Engineer: The target is the ribosomal silencing factor RsfS from Methylacidiphilum.

Target sequence: MSQRKAIRKHKAVLDIVLNKIDPFPPTSSHTALERDNLKLAQRCKTIILEKKGLDPLILDLRQISSFVDFFVVCTATSEPHLKALAFELEKKIREEFHLEPIHIEGSSKSHWIIIDYGPLLIHVFTEKERAFYELEKLWGDAPVL

Starting minibinder: MIIELIKELRELKKELKEGGLPPSDPRIVKLVEKVVKKFEELRESEDFEENSPIGYILFQLIDELKFILERAKKANQ

Predicted starting complex, target first:
């Protein structure tokens, strides 16, 4: 939404209502060609634990988001550990699932790395940064798996 | 500031999806206007780093909201 007049915004909302269209994805959004994102998320949790990552959890967004099925969240003990965890996750996922990230945001210097695989986002934090944002509380309506 | 905007975006999305309120409901219109205003103020702020993890999450939420609204608008056409 740009700096357009409020009148135009109100009219657009009315147009949406008049169409009676559900803007959310259809109930059968998955195809036979889609990857098993739950299996991927569960494997990420195992990889994190194997590499001494702390407090990994999976947030189930399938009933909340149109674009993202899962967040995987974990804590690294240091900036070098943060970088190592992200590297190992990328390596294992490439080896086992033949997937590359769509995008990687952040760095060890930012204390938060997001590895974006589309329906799955992996969040690797240092402890202070995780406590500051409280991402799992922001998505507190998501089941924890 | 950006955390509060994320909370408001998530609330707005929930109202559109689960709240049973149509997008034309005055409460929804007010939320959209509030969120847009805060987003524009944030973008003008020198403290906003759009190339950051928190910025990435914010933009993804905004893109999802735009997608929901645009699909509803296209169905009107």
């Amino acid at each position: 939404m740009s700096q357009r007049k409020a009148i135009r915004k109100h009219k657009a909302v009315l147009d949406i209502v008049l169409n009676k269209i559900d803007p959310f994805p259809p109930t059968s959004s998955h195809t036979a060609l889609e990857r098993d994102n739950l299996k991927l998320a569960q494997r990420c949790k195992t990889i994190i634990l194997e590499k001494k990552g702390l407090d990994p959890l999976i947030l189930d967004l399938r009933q909340i988001s149109s674009f993202v099925d899962f967040f995987v969240v974990c804590t690294a003990t240091s900036e070098p550990h943060l970088k190592a965890l992200a590297f190992e996750l990328e390596k294992k996922i490439r080896e086992e699932f033949h997937l590359e990230p769509i995008h990687i945001e952040g760095s060890s210097k930012s204390h938060w790395i997001i590895i974006d695989y589309g329906p799955l986002l992996i969040h690797v934090f240092t402890e202070k940064e995780r406590a500051f944002y409280e991402l799992e509380k922001l998505w507190g309506d998501a089941p924890v798996l | 500031m950006i955390i509060e905007l994320i909370k408001e975006l998530r609330e707005l999305k929930k109202e559109l999806k689960e709240g049973g309120l149509p997008p034309s409901d005055p409460r929804i219109v007010k939320l959209v206007e509030k969120v847009v205003k805060k987003f524009e103020e944030l973008r003008e702020s020198e403290d906003f780093e759009e190339n950051s993890p928190i910025g990435y999450i914010l933009f993804q939420l905004i893109d999802e909201l735009k997608f929901i609204l645009e699909r509803a608008k296209k169905a009107n056409q």

Analyst: All structures and binding outcomes here come from computation, not measurement.

Engineer: How is the binder predicted to fare with P23->K/A75->V?

Analyst: Worse, so the starting design remains the template. Neither position, 23 in a loop or 75 in helix 3, holds a steady contact before or after. Yet the binder shifts, losing the salt bridge from its K14 to target D141 and the hydrogen bond from its Q60 to target D116. Any effect seems indirect.

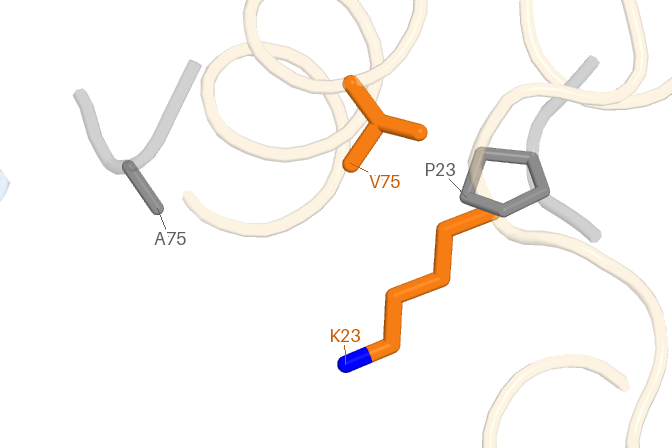
P23->K/A75->V, with the old binder overlaid on the new pose and no target residue near enough to draw; close-ups show old side chains gray, new ones orange and target residues blue. Dashes in these pictures mark polar contacts in a single prediction; the text counts only contacts that most of the models share.

Engineer: Is predicted binding worse or better with K17->M/S24->T?

Analyst: About the same, and the template stays. In helix 1, K17 only grazes target Q63, I64 and S65, and methionine makes no lasting contact. Loop position 24 is free as either residue. The pose moves, but there seems little here to lose.

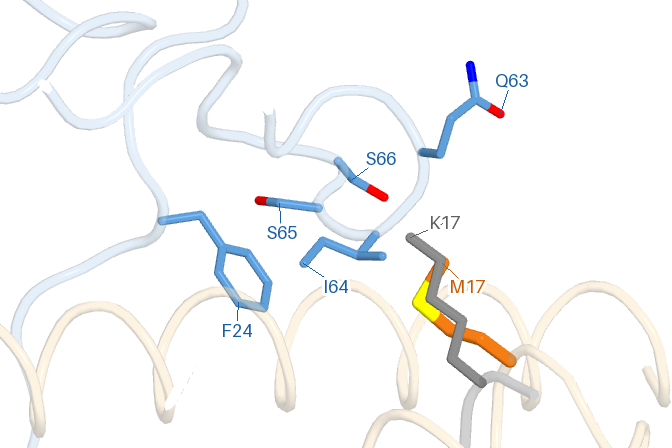
K17->M beside target F24, Q63, I64, S65 and S66.

Engineer: What affinity change is expected for P22->D/R71->Q?

Analyst: An increase, making this the template. Neither loop position 22 nor position 71 in helix 3 engages the target, so local contacts don't explain it. In the shifted pose, binder I3 packs against target L138, binder I6 against target W139, and binder K17 hydrogen-bonds to the backbone of target I64. Binder S52 and P53 give up some contact with target E105. A better-seated helix 1 may account for the gain.

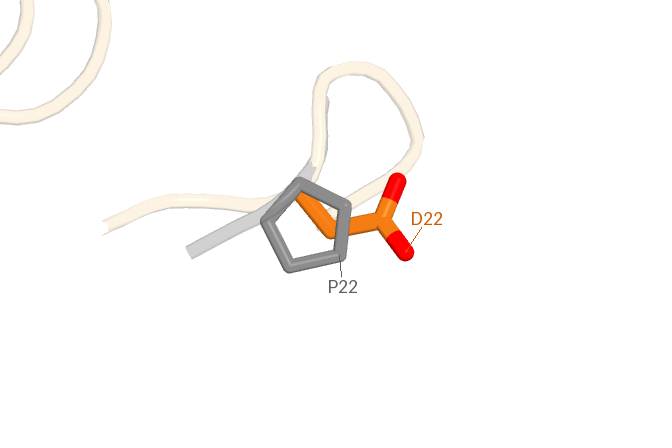
P22->D, with the old binder overlaid on the new pose and no target residue within drawing range.

Engineer: Is E50->D/S52->R predicted to be deleterious?

Analyst: Yes, severely. Both lie early in helix 3. E50 brushes target K109 and S110, while aspartate brushes only S110. Arginine replaces the hydrogen bond from S52 to target E105 with a salt bridge, but the binder moves, and its R10 and K17 lose contacts with target W139 and I64 respectively. The longer side chain may gain its charge pair at the expense of overall fit.

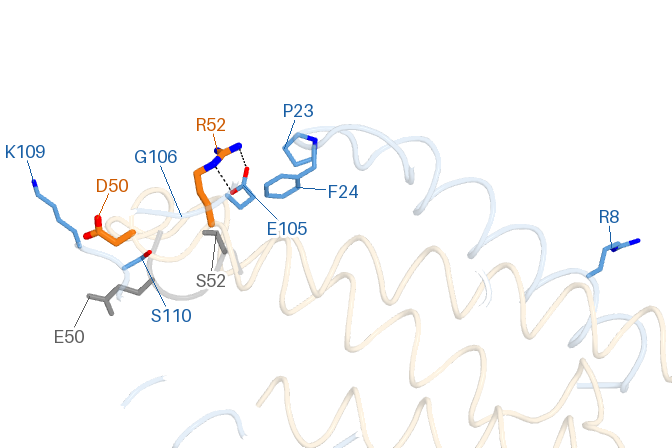
E50->D/S52->R, with target residues including E105, K109 and S110.

Engineer: Rate F39->L/L61->I from the prediction: helps, hurts or neutral?

Analyst: Hurts badly. Position 39 in helix 2 has no stable target contact either way, and position 61 in helix 3 merely loses a light touch on target W139. The pose changes, and binder Q60 loses its hydrogen bond to target D116. These small local differences don't explain the drop; altered packing within the binder might.

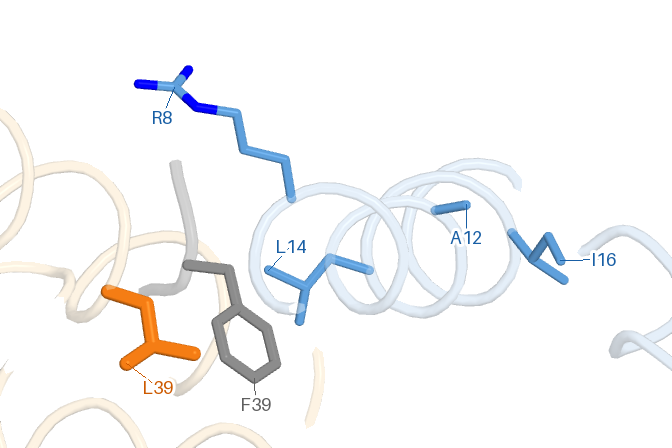
F39->L near target R8, A12, L14 and I16.

Engineer: How does K13->I/E64->I compare with the template in the model?

Analyst: It fares far worse. K13 in helix 1 hydrogen-bonds to the backbone of target I64. E64 in helix 3 hydrogen-bonds to target S65 and the S66 backbone, and packs along that loop through F67. Isoleucine side chains cannot form these bonds, and only a faint contact from position 64 to target F67 survives. This loop appears to need polar partners.

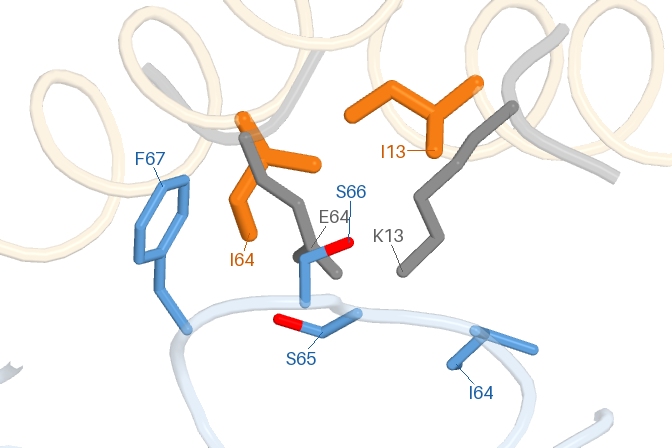
K13->I/E64->I at target I64, S65, S66 and F67.

Engineer: Is modelled binding worse or better with R10->D/I57->L?

Analyst: Much worse. R10 in helix 1 forms a salt bridge with target D141, hydrogen-bonds to the target's L138 backbone and lies against its W139. Aspartate loses all that and puts a negative charge near D141. In helix 3, leucine at 57 keeps target W112 but trades target I114 and H123 for W139. Charge reversal is a plausible cause, though the changed hydrophobic fit may contribute.

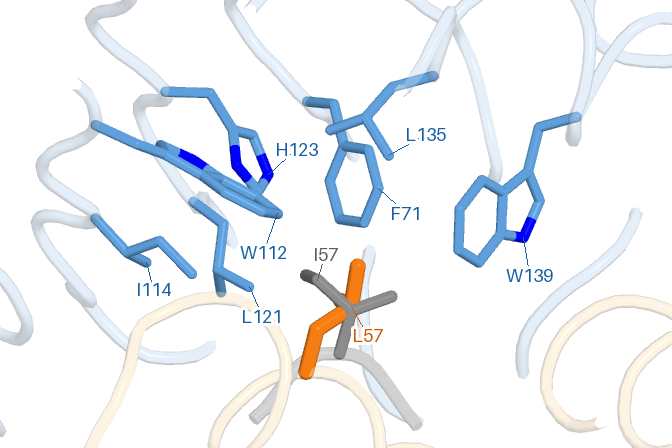
I57->L among target residues including W112, I114, H123 and W139.

Engineer: What is the expected affinity change for P53->S/Y56->R?

Analyst: A large decrease, and the variant cannot be placed reliably on the target. In the template, these helix 3 residues cover the target's strands. P53 rests on target G106, S110, W112 and I114, while Y56 lies across target H103, E105 and I114 and hydrogen-bonds to its D116. Replacing both rings with polar side chains probably removes a central anchor.

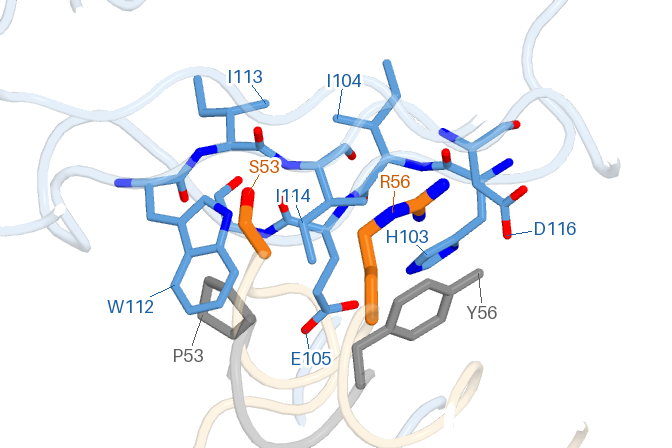
P53->S/Y56->R overlaid on the earlier pose, with target residues including H103, E105, W112, I114 and D116.

Engineer: Does the model find I6->P/E64->D deleterious?

Analyst: Yes, strongly. Position 6 moves from target W139 to L138, and proline, lacking a backbone NH, may distort helix 1. Aspartate at 64 keeps hydrogen bonds to target S65 and the S66 backbone but stops packing on target S66 and F67. Both replacements tried at 64 weaken the F67 contact, so glutamate's reach may matter, although neither comes alone.

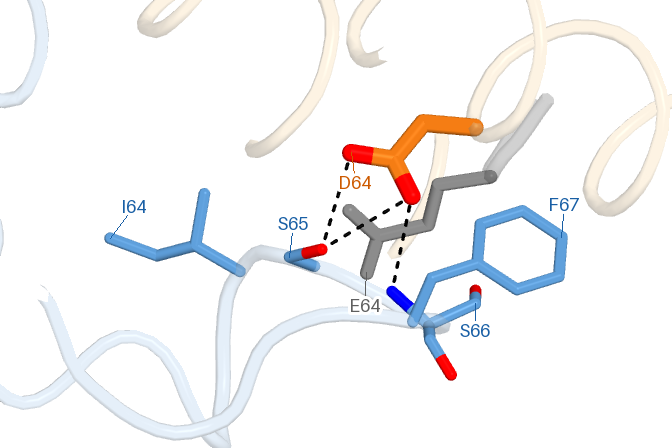
E64->D beside target I64, S65, S66 and F67.

Engineer: Does S24->T/N51->K help, hurt or do nothing in the prediction?

Analyst: It helps, and becomes the template. Loop residue T24 packs against target I7 and H10, with a backbone hydrogen bond to H10, where serine had no steady contact. Position 51 in helix 3 loses a slight touch on target Y133. Binder V29 now meets target L14, binder F48 meets target F24, and binder E49 forms a salt bridge with target K109, although binder K13 releases target I64.

The broader interface probably helps, but threonine cannot take sole credit. Paired with K17->M on the starting design, it brought no such contacts or predicted gain.

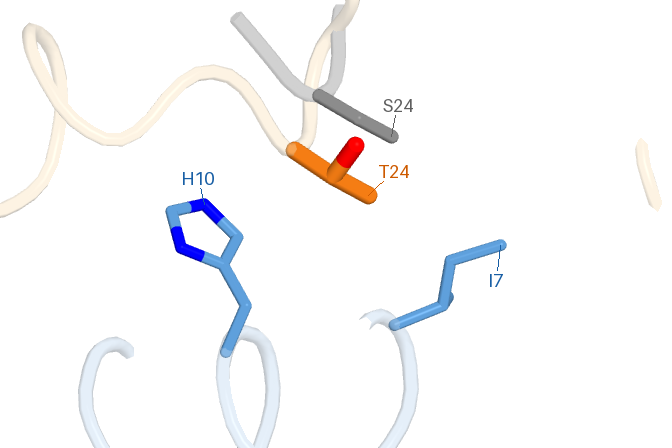
S24->T against target I7 and H10.

Engineer: How is K14->Q/K17->F predicted to fare against this template?

Analyst: Worse. In helix 1, neutral glutamine turns the salt bridge to target D141 into a glancing contact, and phenylalanine drops the hydrogen bond to the target's I64 backbone. Binder I28, V29 and V32 also lose packing on target L14 and L18. K17 may matter more now than when methionine was tolerated there, since it had yet to form that bond.

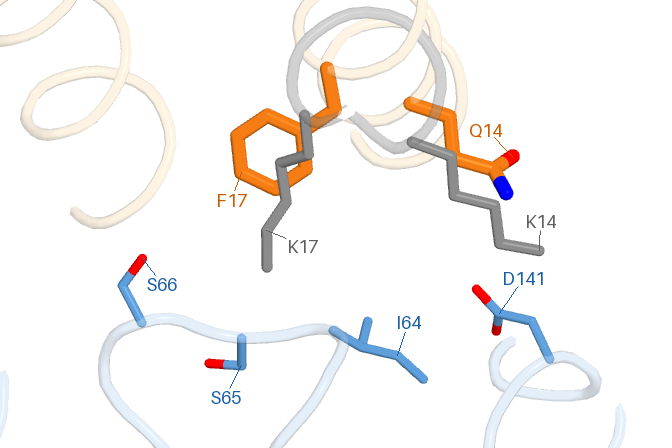
K14->Q/K17->F with target I64, S65, S66 and D141.

Engineer: Is computed binding worse or better with I3->L/D63->R?

Analyst: Worse. Leucine at position 3 in helix 1 keeps target Y133 but loses target L138. In helix 3, D63 hydrogen-bonds to target T27, whereas arginine lies against target F67 instead. Binder F39 and F48 also come away from target P23 and F24, suggesting a looser hold on the loop that carries T27.

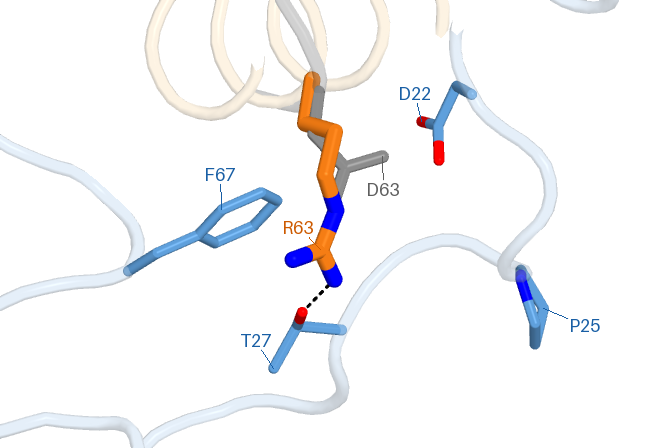
D63->R near target D22, P25, T27 and F67.

Engineer: What affinity change is expected when K17->F and D63->R are combined?

Analyst: A decrease. F17 again loses the bond to target I64. This time R63 forms a salt bridge with target D22 and a hydrogen bond to the target's F24 backbone, in place of the T27 bond. Binder I28 and V29 leave target L14, and the new bonds apparently don't compensate. Each mutation lowers predicted binding in both its pairings, but neither is tested alone.

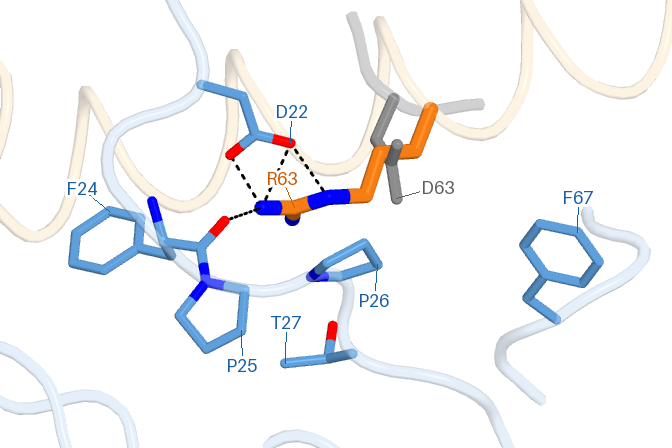
D63->R with target residues including D22, F24 and T27.

Engineer: Is R43->Q/E50->T expected to be deleterious?

Analyst: Yes, markedly. R43 in helix 2 skims target K20, D22 and P23, and E50 packs against target K109. Neither replacement keeps a stable contact. The binder shifts, with its I28 and V29 losing target L14 and its T24 losing the bond to target H10. Both substitutions tried at 50 shorten the side chain and lose K109, so length may count, though each has a companion mutation.

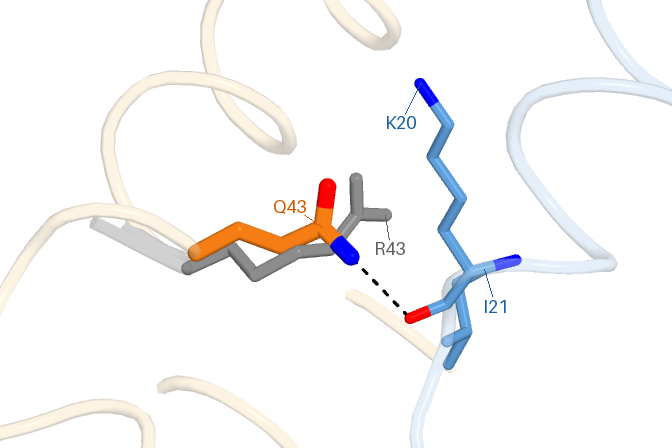
R43->Q near target K20 and I21, with the old binder overlaid on the new pose.

Engineer: How does the prediction rate R43->L/L61->W?

Analyst: It hurts greatly, and the binder adopts a different pose. Position 43 loses its light contacts with the target's K20 to P23 stretch, and position 61 no longer grazes target W139. Such marginal contacts hardly explain it. Both smaller-reaching isoleucine and bulky tryptophan at 61 accompany large predicted losses, so leucine's shape may support the binder's own packing.

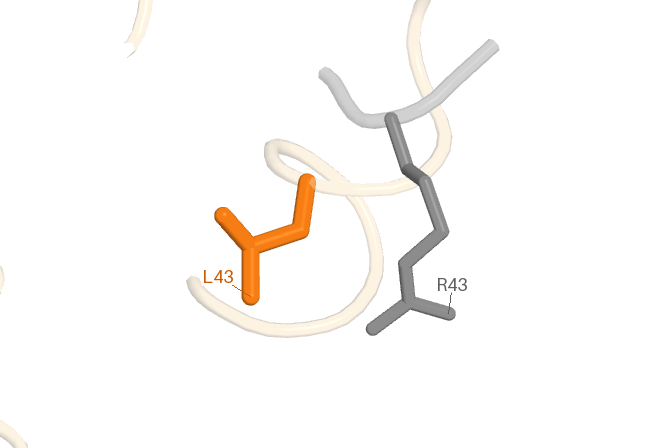
R43->L, with the old binder overlaid on the new pose and no target residue close enough to show.

Engineer: How does V29->N/V32->W fare in the model?

Analyst: Worse. In helix 2, V29 packs on target H10 and L14, and V32 on target V17 and L18. Neither replacement holds a contact, and binder T24 and I28 lose contacts with the same target helix. Asparagine is probably too polar for this surface, and tryptophan may be too large.

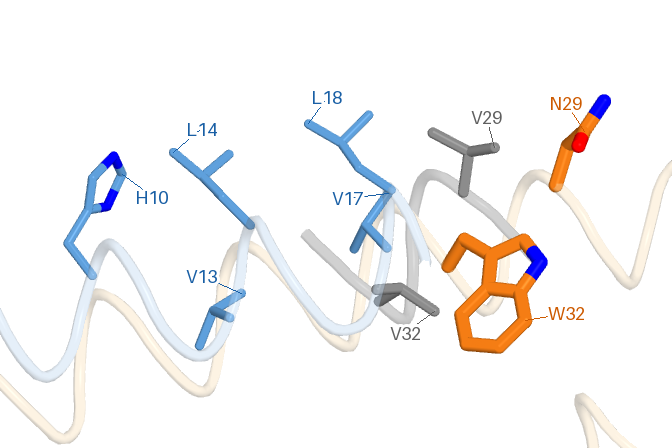
V29->N/V32->W facing target H10, V13, L14, V17 and L18.

Engineer: Which design is best overall?

Analyst: The one carrying P22->D/R71->Q and S24->T/N51->K. It has a confidently modelled interface and is predicted to bind far better than the starting design.

Final sequence: MIIELIKELRELKKELKEGGLDPTDPRIVKLVEKVVKKFEELRESEDFEEKSPIGYILFQLIDELKFILEQAKKANQ

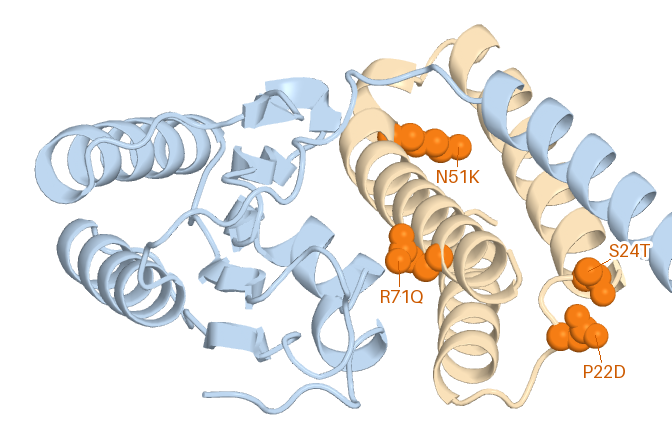
The final complex, with the target pale blue, the binder pale orange and side chains that differ from the start as orange spheres.

Engineer: What does this target want from a binder?

Analyst: The predictions favor a hydrophobic center with well-placed polar partners around it, though paired mutations leave individual contributions uncertain. Binder P53, I54, Y56 and I57 cover the target surface around W112 and I114, with binder Y56 and Q60 hydrogen-bonding to target D116 and the small binder S52 to target E105.

In helix 1, they favor isoleucines at 3 and 6 against target Y133, L138 and W139, and positive R10 and K14 facing target D141. The target's I64 to F67 loop suits long hydrogen-bonding side chains, binder K17 and E64, while target K109 suits binder E49 and E50.

Binder T24 and compact hydrophobic residues at 28, 29 and 32 extend the interface along the target's I7 to L18 helix. Binder F39, F48, F59 and D63 hold the target loop from I21 to T27.

The predictions argue against negative charge near target D141, stripping polar groups from the partners of the I64 loop, replacing the rings at binder 53 and 56, proline within helix 1, and polar or bulky substitutes for the helix 2 valines. They also favor keeping binder R43 and L61 despite their faint contacts, and caution against accepting a new salt bridge that costs packing elsewhere.